Side-chain swaps in a minibinder against a Lokiarchaeota OB domain-containing protein

The target was an OB domain-containing protein from Candidatus Lokiarchaeota, possibly a single domain of it. Its binding site lay along a helix near the C-terminus and the loop leading into that helix. All structures and outcomes here were computed, and none rests on a binding measurement.

Target sequence: MSNHYAKQRIVKEITNDDERIQVTGYIKNRIDNENIMLDDKTGEVKVKLIKIDDFNFKENDLINVIGDLELQSNGEKVINADIIQDMNKLNFEYYQKLYKLKKEFDK

Starting binder, 86 residues: MSEELKKLIKEIEKLAKKKGLEIKINEEKMKIVVKIKDGRIALEKYKEGDEDVYQIYIVIGDELAPMEFESAKVALKTLIALLKEQ

The two are predicted to dock like this:
Amino acid sequence: MSNHYAKQRIVKEITNDDERIQVTGYIKNRIDNENIMLDDKTGEVKVKLIKIDDFNFKENDLINVIGDLELQSNGEKVINADIIQDMNKLNFEYYQKLYKLKKEFDK
Amino acid sequence: MSEELKKLIKEIEKLAKKKGLEIKINEEKMKIVVKIKDGRIALEKYKEGDEDVYQIYIVIGDELAPMEFESAKVALKTLIALLKEQ
Repeated sequence: MSNHYAKQRIVKEITNDDERIQVTGYIKNRIDNENIMLDDKTGEVKVKLIKIDDFNFKENDLINVIGDLELQSNGEKVINADIIQDMNKLNFEYYQKLYKLKKEFDK
Repeated sequence: MSEELKKLIKEIEKLAKKKGLEIKINEEKMKIVVKIKDGRIALEKYKEGDEDVYQIYIVIGDELAPMEFESAKVALKTLIALLKEQ
């Protein structure tokens, strides 16, 4: 599936019904060679990098993660990423403000 | 354009004027650009296939914050809220 179908989410809004999503946030830490923890200031989510060939990002980089939501056997939500975008030129504070206002006025 | 949307655009213009902000409006294309202290806030309508999509983007220095909206009303209300904070 292309990124045209990925629903934009903040971490705290991710639900079990989500399928393909995108989340923008900071790399909190590298868990291992195949996993990172992403923190968007609303929560943390684990991201699998198995499908990512050239992961050249480091802690505190701002990235957009696009991928499929997976529910682990323990109920944990994990994003199986297939696209990572560099967002270090994003003004994250205004991005989050825009997202919050959009949600407030949308219904 | 609906009367509700025209009212919101007039509110944006009035608010920008009250705050001393330079503003440019094209109502027919729904393109609004407000100059702020360190950059600009813009709202622009465009087509994505058969649908109208509205984008707000904020430029501060060399950083950008974009957001797409499916509703003109929601986009205009969001712009009003942003201007009130200026």

In the starting model, binder strand 5 lay against the target loop, with binder Leu64 making backbone hydrogen bonds to target Lys89 and Asn91. Binder strands 4 and 5 and helix 2 covered the target helix from Tyr94 to Phe105. Each variant carried swaps in the binder and was compared with its parent, the best design up to that point.

I60Y/F69Y was predicted to be very harmful. Binder Tyr60 still lay against target Tyr94, and binder Tyr69 stayed on target Lys102 while adding a hydrogen bond to the Leu98 backbone. Binder Ile56 and Glu85 lost their packing on target Leu98 and Lys97. The larger, more polar rings may have fitted poorly, but neither could be blamed alone.

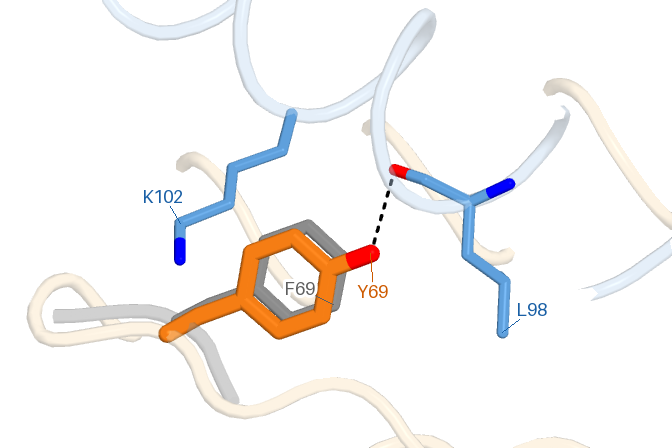
F69Y is shown near target Leu98 and Lys102, with the old side chain gray, the new one orange and target residues blue. Each close-up shows one of several predicted models, with close polar atoms joined by dashes; some don't hold up in repeat predictions, and the text doesn't count them.

L64F/P66E was predicted to be helpful and became the parent. Binder Phe64 kept the backbone pairing and added packing against target Met87, Lys89 and Leu90. Binder Glu66 hydrogen-bonded to target Gln8, whereas proline had only grazed the target. Binder Glu48, Glu68 and Glu70 also gained contacts with target Tyr5, Gln8 and Lys7, respectively. The wider footprint apparently outweighed some lost packing along the target helix.

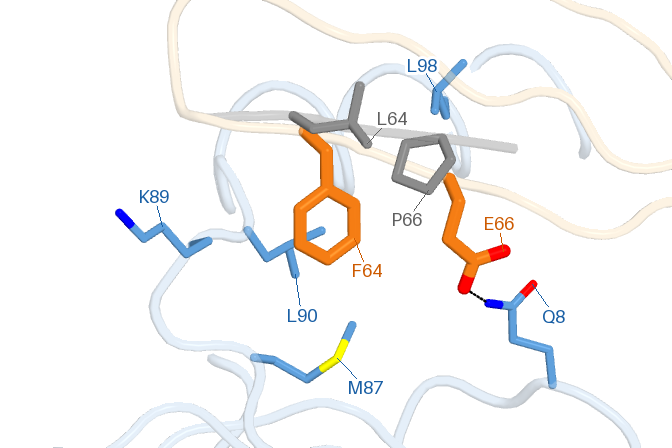
L64F/P66E is shown with target Gln8, Met87, Lys89, Leu90 and Leu98.

E70L was predicted to be harmless but brought no gain, so it was not kept. Binder position 70 exchanged a salt bridge with target Lys7 for packing on target Tyr5, apparently an even trade.

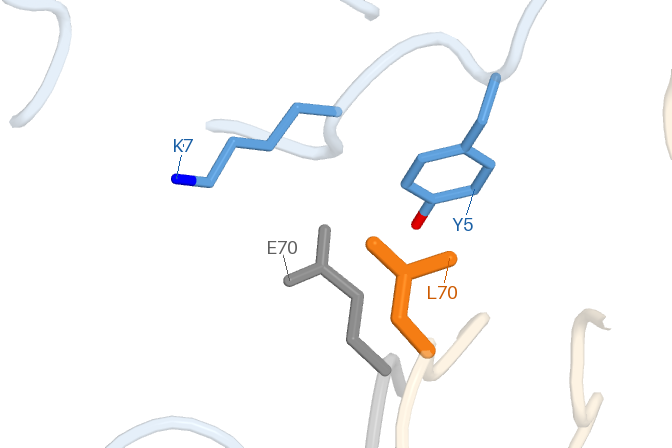
E70L is shown beside target Tyr5 and Lys7.

For M67T, the prediction was harmful. Binder Met67 had reached target Tyr95, Leu98, Tyr99 and Lys102, whereas threonine reached only Leu98, and the neighboring hydrogen bonds to target Gln8 disappeared. A long, flexible side chain probably filled this hydrophobic patch in a way that a short, branched one could not.

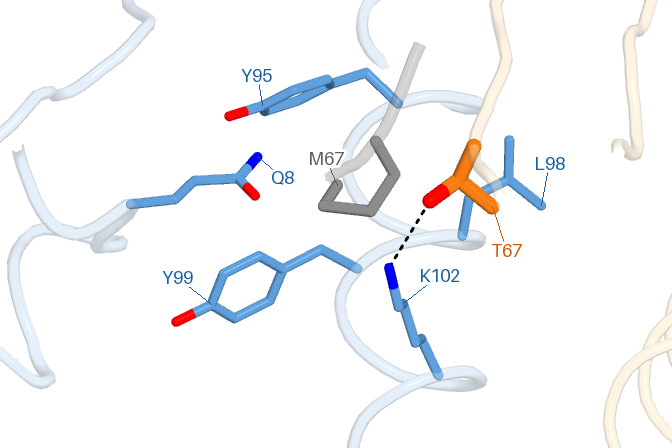
M67T is shown among target Gln8, Tyr95, Leu98, Tyr99 and Lys102.

K77R/T78D/E85L was predicted to be strongly harmful. Binder Arg77 remained on target Phe105. Binder Asp78 hydrogen-bonded to the target Lys102 backbone but placed a carboxylate against Leu101 and Phe105, where shedding water is likely costly. Binder Leu85 gave up the salt bridge with target Lys97, and contacts with target Tyr5 and Gln8 were also lost. Any of these changes could have contributed.

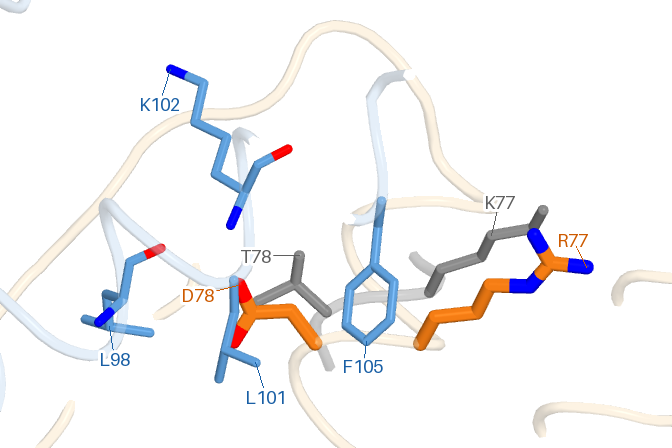
K77R/T78D is shown with target Leu98, Leu101, Lys102 and Phe105.

D62S/E68W/E70D came out as neutral in the prediction, and the parent stayed. Binder position 62 remained peripheral. Binder Trp68 kept the backbone hydrogen bond to target Lys102 but lost glutamate's bonds to Tyr5 and Gln8, while binder Asp70 no longer reached target Lys7. New packing by binder Ile60 on target Asn91 and binder Glu85 on target Lys97 may have compensated.

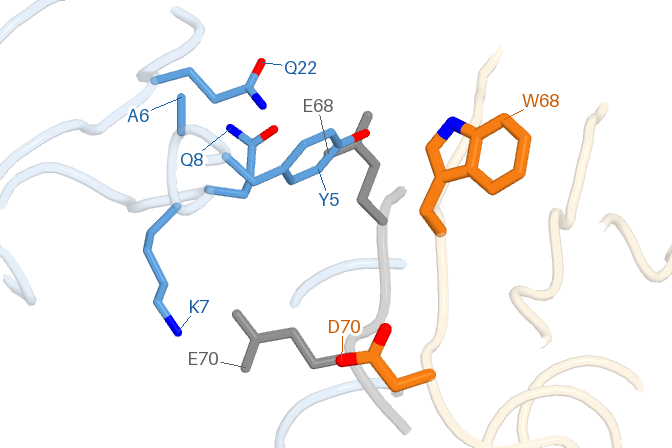
E68W/E70D is shown near target Tyr5, Lys7, Gln8 and Gln22.

F69D/E70R/T78G was predicted to be very harmful. Binder Asp69 replaced aromatic packing on target Lys102 with a salt bridge, but sat near the like-charged target Asp106. Binder Arg70 lost the bridge to target Lys7, and binder Gly78 had no side chain to cover target Leu101. Lost packing, repulsion and glycine's tendency to weaken helices were all plausible causes.

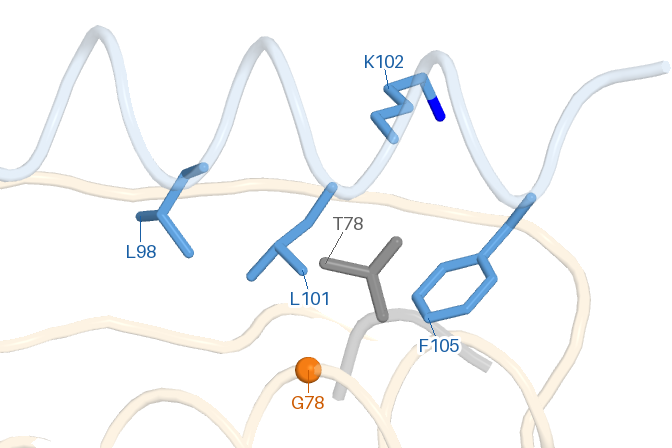
T78G is shown facing target Leu98, Leu101, Lys102 and Phe105.

The reversion E66P was predicted to be harmful. Binder positions 66 and 68 both lost their hydrogen bonds to target Gln8. This isolated a benefit of Glu66 in the parent, perhaps from its polar reach, perhaps because proline lacks a backbone NH and suits strands poorly.

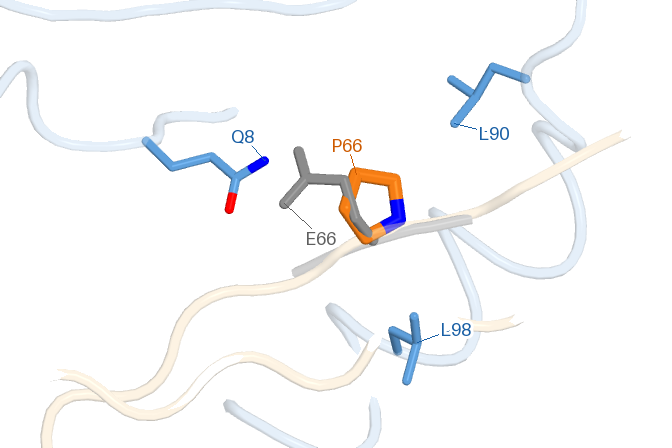
E66P is shown with target Gln8, Leu90 and Leu98.

I60L was predicted to be helpful and was carried forward. Binder Leu60 kept isoleucine's contact with target Tyr94 and also reached Asn91, while binder Glu70 gained a hydrogen bond to target Tyr5. Since the two side chains are equal in size, moving the branch point outward probably improved the fit where the target loop met the helix.

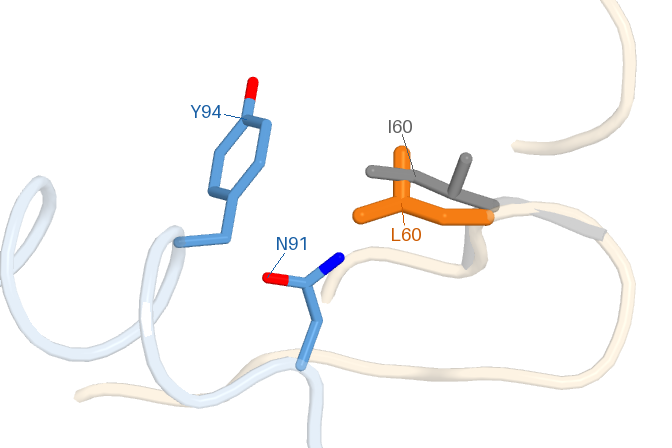
I60L is shown against target Asn91 and Tyr94.

With D50Q/E68Y, the predicted effect was neutral, and neither swap was kept. Binder position 50 made no lasting contact in either form. Binder Tyr68 traded a hydrogen bond to target Gln22 for packing on Tyr5. Binder Glu70 gained a salt bridge with target Lys102 as binder Glu66 released target Gln8, so gains and losses seemed to cancel.

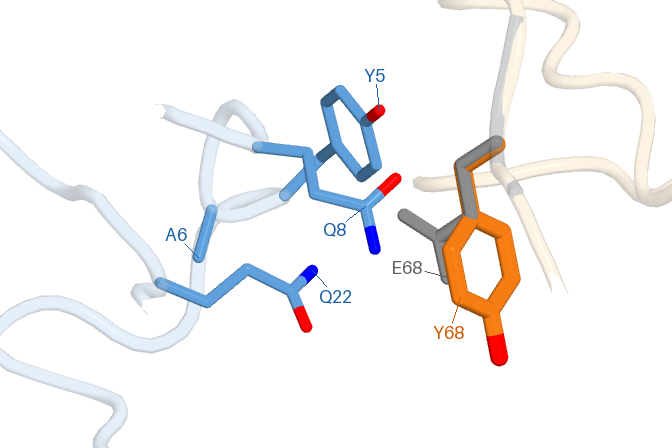
E68Y is shown near target Tyr5, Gln8 and Gln22.

F64L/E68T was predicted to be harmful. Binder Leu64 preserved the backbone pairing but lost the ring's packing on target Met87, Lys89 and Leu90. Binder Thr68 lost the bonds to target Gln8 and Gln22, and packing around target Tyr5 thinned. The result was consistent with a useful role for Phe64, though the second swap prevented a clean assignment.

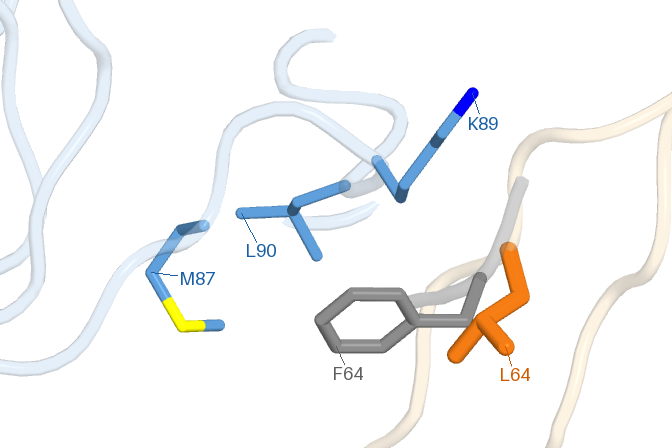
F64L is shown beside target Met87, Lys89 and Leu90.

K77Y was predicted to be harmless, with no advantage over the parent. Tyrosine rested on target Phe105 just as the binder's lysine had, suggesting that lysine's aliphatic stem already supplied enough nonpolar surface.

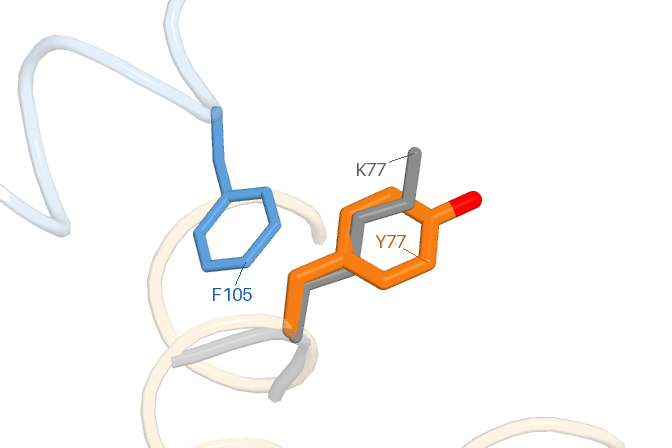
K77Y is shown next to target Phe105.

Y46F/E68N/K73R was likewise neutral in the prediction and was set aside. Binder Phe46 stayed off the target, and binder Arg73 only brushed target Phe105 and Lys107. Binder Asn68 lay against target Tyr5 but lost the bonds to Gln8 and Gln22, a loss perhaps offset by a new salt bridge from binder Glu70 to target Lys102.

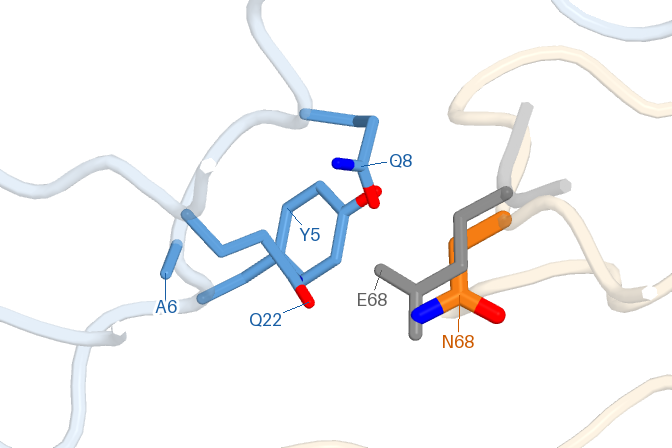
E68N is shown with target Tyr5, Gln8 and Gln22.

K73R alone was predicted to be harmless and left the parent in place. Neither lysine nor arginine at this binder position held a lasting contact with the target, and the charge was unchanged.

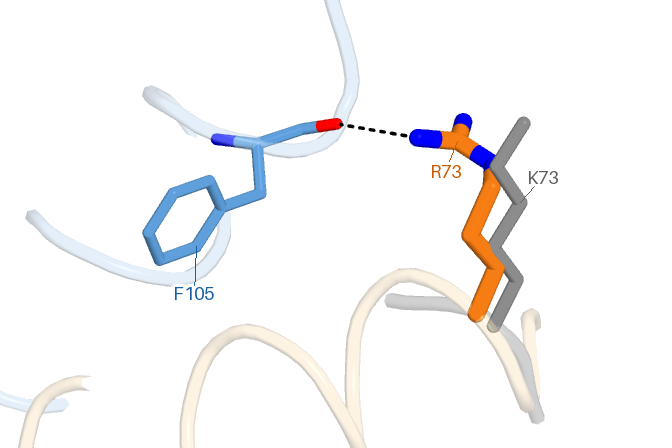
K73R is shown with target Phe105.

For E48R/E70K/E85R, the prediction was strongly harmful. Binder Arg48 left target Tyr5, although binder Lys70 kept both packing and a hydrogen bond there. Binder Arg85 put a positive charge beside target Lys97, where glutamate had formed a salt bridge, and hydrogen bonds to target Gln8 vanished. Reversing these charges probably suited the lysine-rich site poorly.

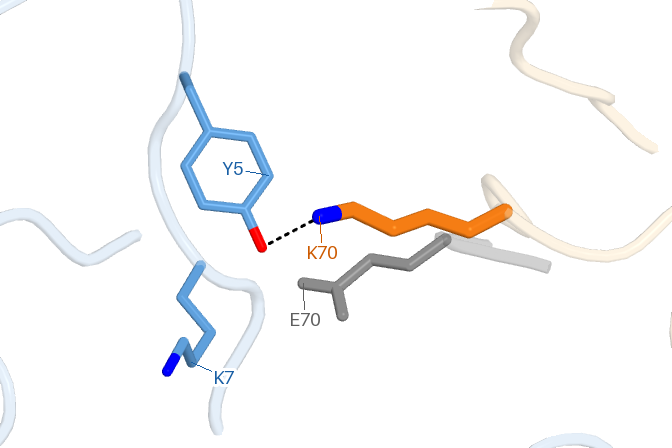
E70K is shown near target Tyr5 and Lys7.

E63D/A65L/V74I was predicted to be very harmful, and the binder could not be placed reliably on the target. In the parent, binder Glu63 had hydrogen-bonded to target Asn91, binder Ala65 had touched target Tyr94, and binder Val74 had met target Lys102, Phe105 and Asp106. Shortened reach or crowding was conceivable, but there were no dependable new contacts to explain the result.

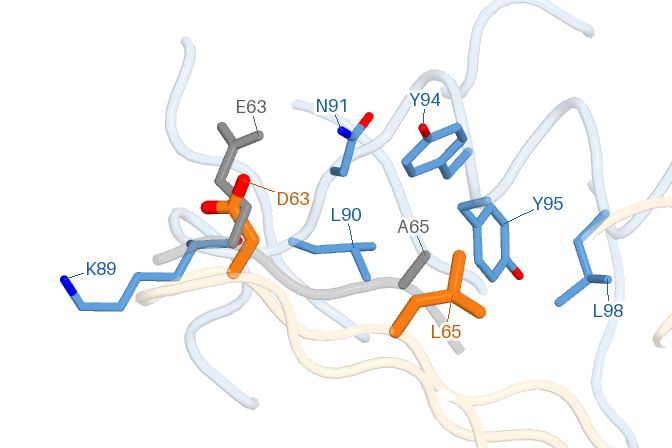
E63D/A65L is shown with target Lys89, Asn91, Tyr94 and Tyr95.

K77V/L82W was predicted to be harmful. Binder Val77 stayed on target Phe105. Binder Leu82 had fitted among target Tyr94, Leu98 and Leu101, but tryptophan retained only Leu98. The indole may have been too bulky for that space, and valine's low helix propensity may have added a cost.

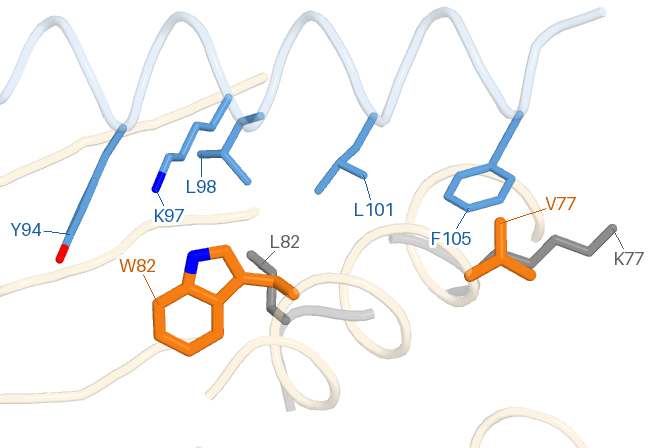
K77V/L82W is shown along target Tyr94, Lys97, Leu98, Leu101 and Phe105.

F64H/E70D/A81I also had a harmful predicted effect. Binder His64 kept the backbone pairing and target Lys89 but lost Met87 and Leu90, as might be expected of a smaller, more polar ring. Binder Asp70 lost contact with target Tyr5, as did binder Glu48 and Val53. Binder Ile81 touched target Leu101 and Phe105, just as alanine had.

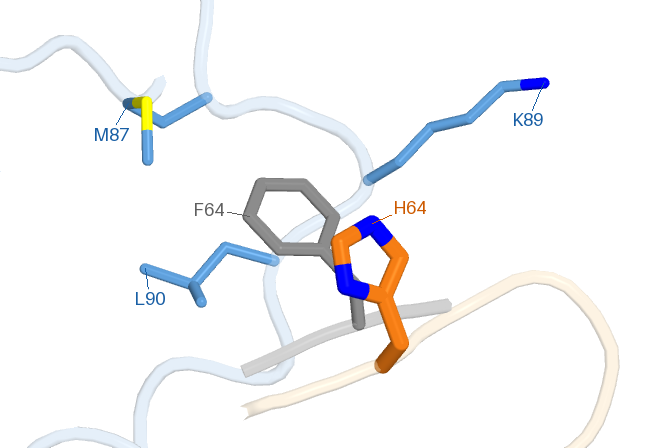
F64H is shown against target Met87, Lys89 and Leu90.

G49V/E68W/L79A was predicted to be helpful and was kept. Binder Trp68 lay against target Tyr5 and held its backbone bond to Lys102, while binder Glu70 gained a salt bridge to that lysine. Hydrogen bonds to target Gln8 and Gln22 were lost. Binder Val49 only grazed target Asn3, and binder Ala79 made no lasting contact. Similar exchanges at position 68 had accompanied neutral results, so the contacts did not fully explain the gain or single out a swap.

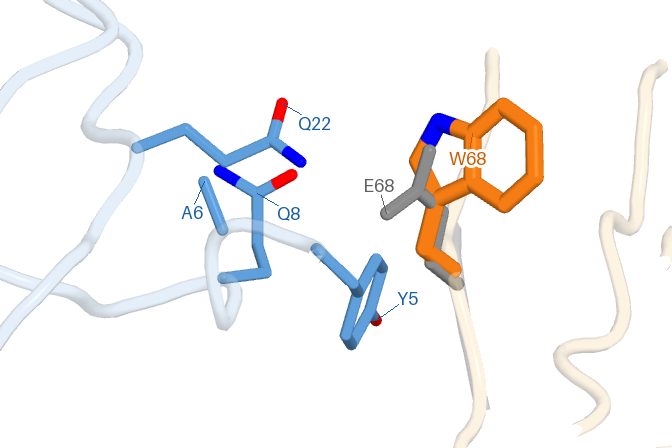
E68W is shown near target Tyr5, Gln8 and Gln22.

The best design overall carried G49V/I60L/L64F/P66E/E68W/L79A. It was predicted to be far better than the starting binder, and its interface was modelled with confidence.

Final sequence: MSEELKKLIKEIEKLAKKKGLEIKINEEKMKIVVKIKDGRIALEKYKEVDEDVYQIYIVLGDEFAEMWFESAKVALKTAIALLKEQ

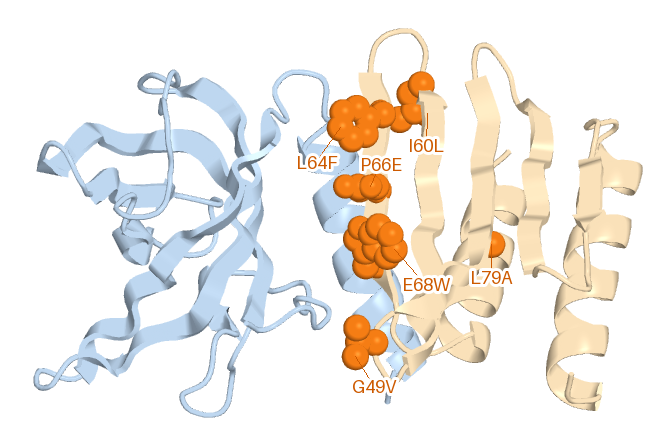
The whole final complex is shown with the target pale blue, the binder pale orange and side chains that differ from the start as orange spheres.

Against this target, the predictions favored a binder strand paired with the backbone of target Lys89 and Asn91, flanked by well-fitted hydrophobic side chains. In the binder, these were leucine at 60 against target Asn91 and Tyr94, phenylalanine at 64 over target Met87 and Leu90, and a long methionine at 67 against the target helix. Binder Ala65, Phe69, Val74, Thr78 and Leu82 completed that surface, although they were changed only in combinations. Glutamate was preferred to proline at 66, and the best design retained binder Glu48 on target Tyr5, binder Glu63 on target Asn91 and binder Glu85 opposite target Lys97. Binder positions 68, 70, 73 and 77 tolerated some variety, with tryptophan at 68 covering target Tyr5 in the best design. The predictions disfavored threonine at 67, as well as combinations that put aspartate or glycine at 78, added bulk at 65 or 82, or turned acidic residues basic opposite this lysine-rich site.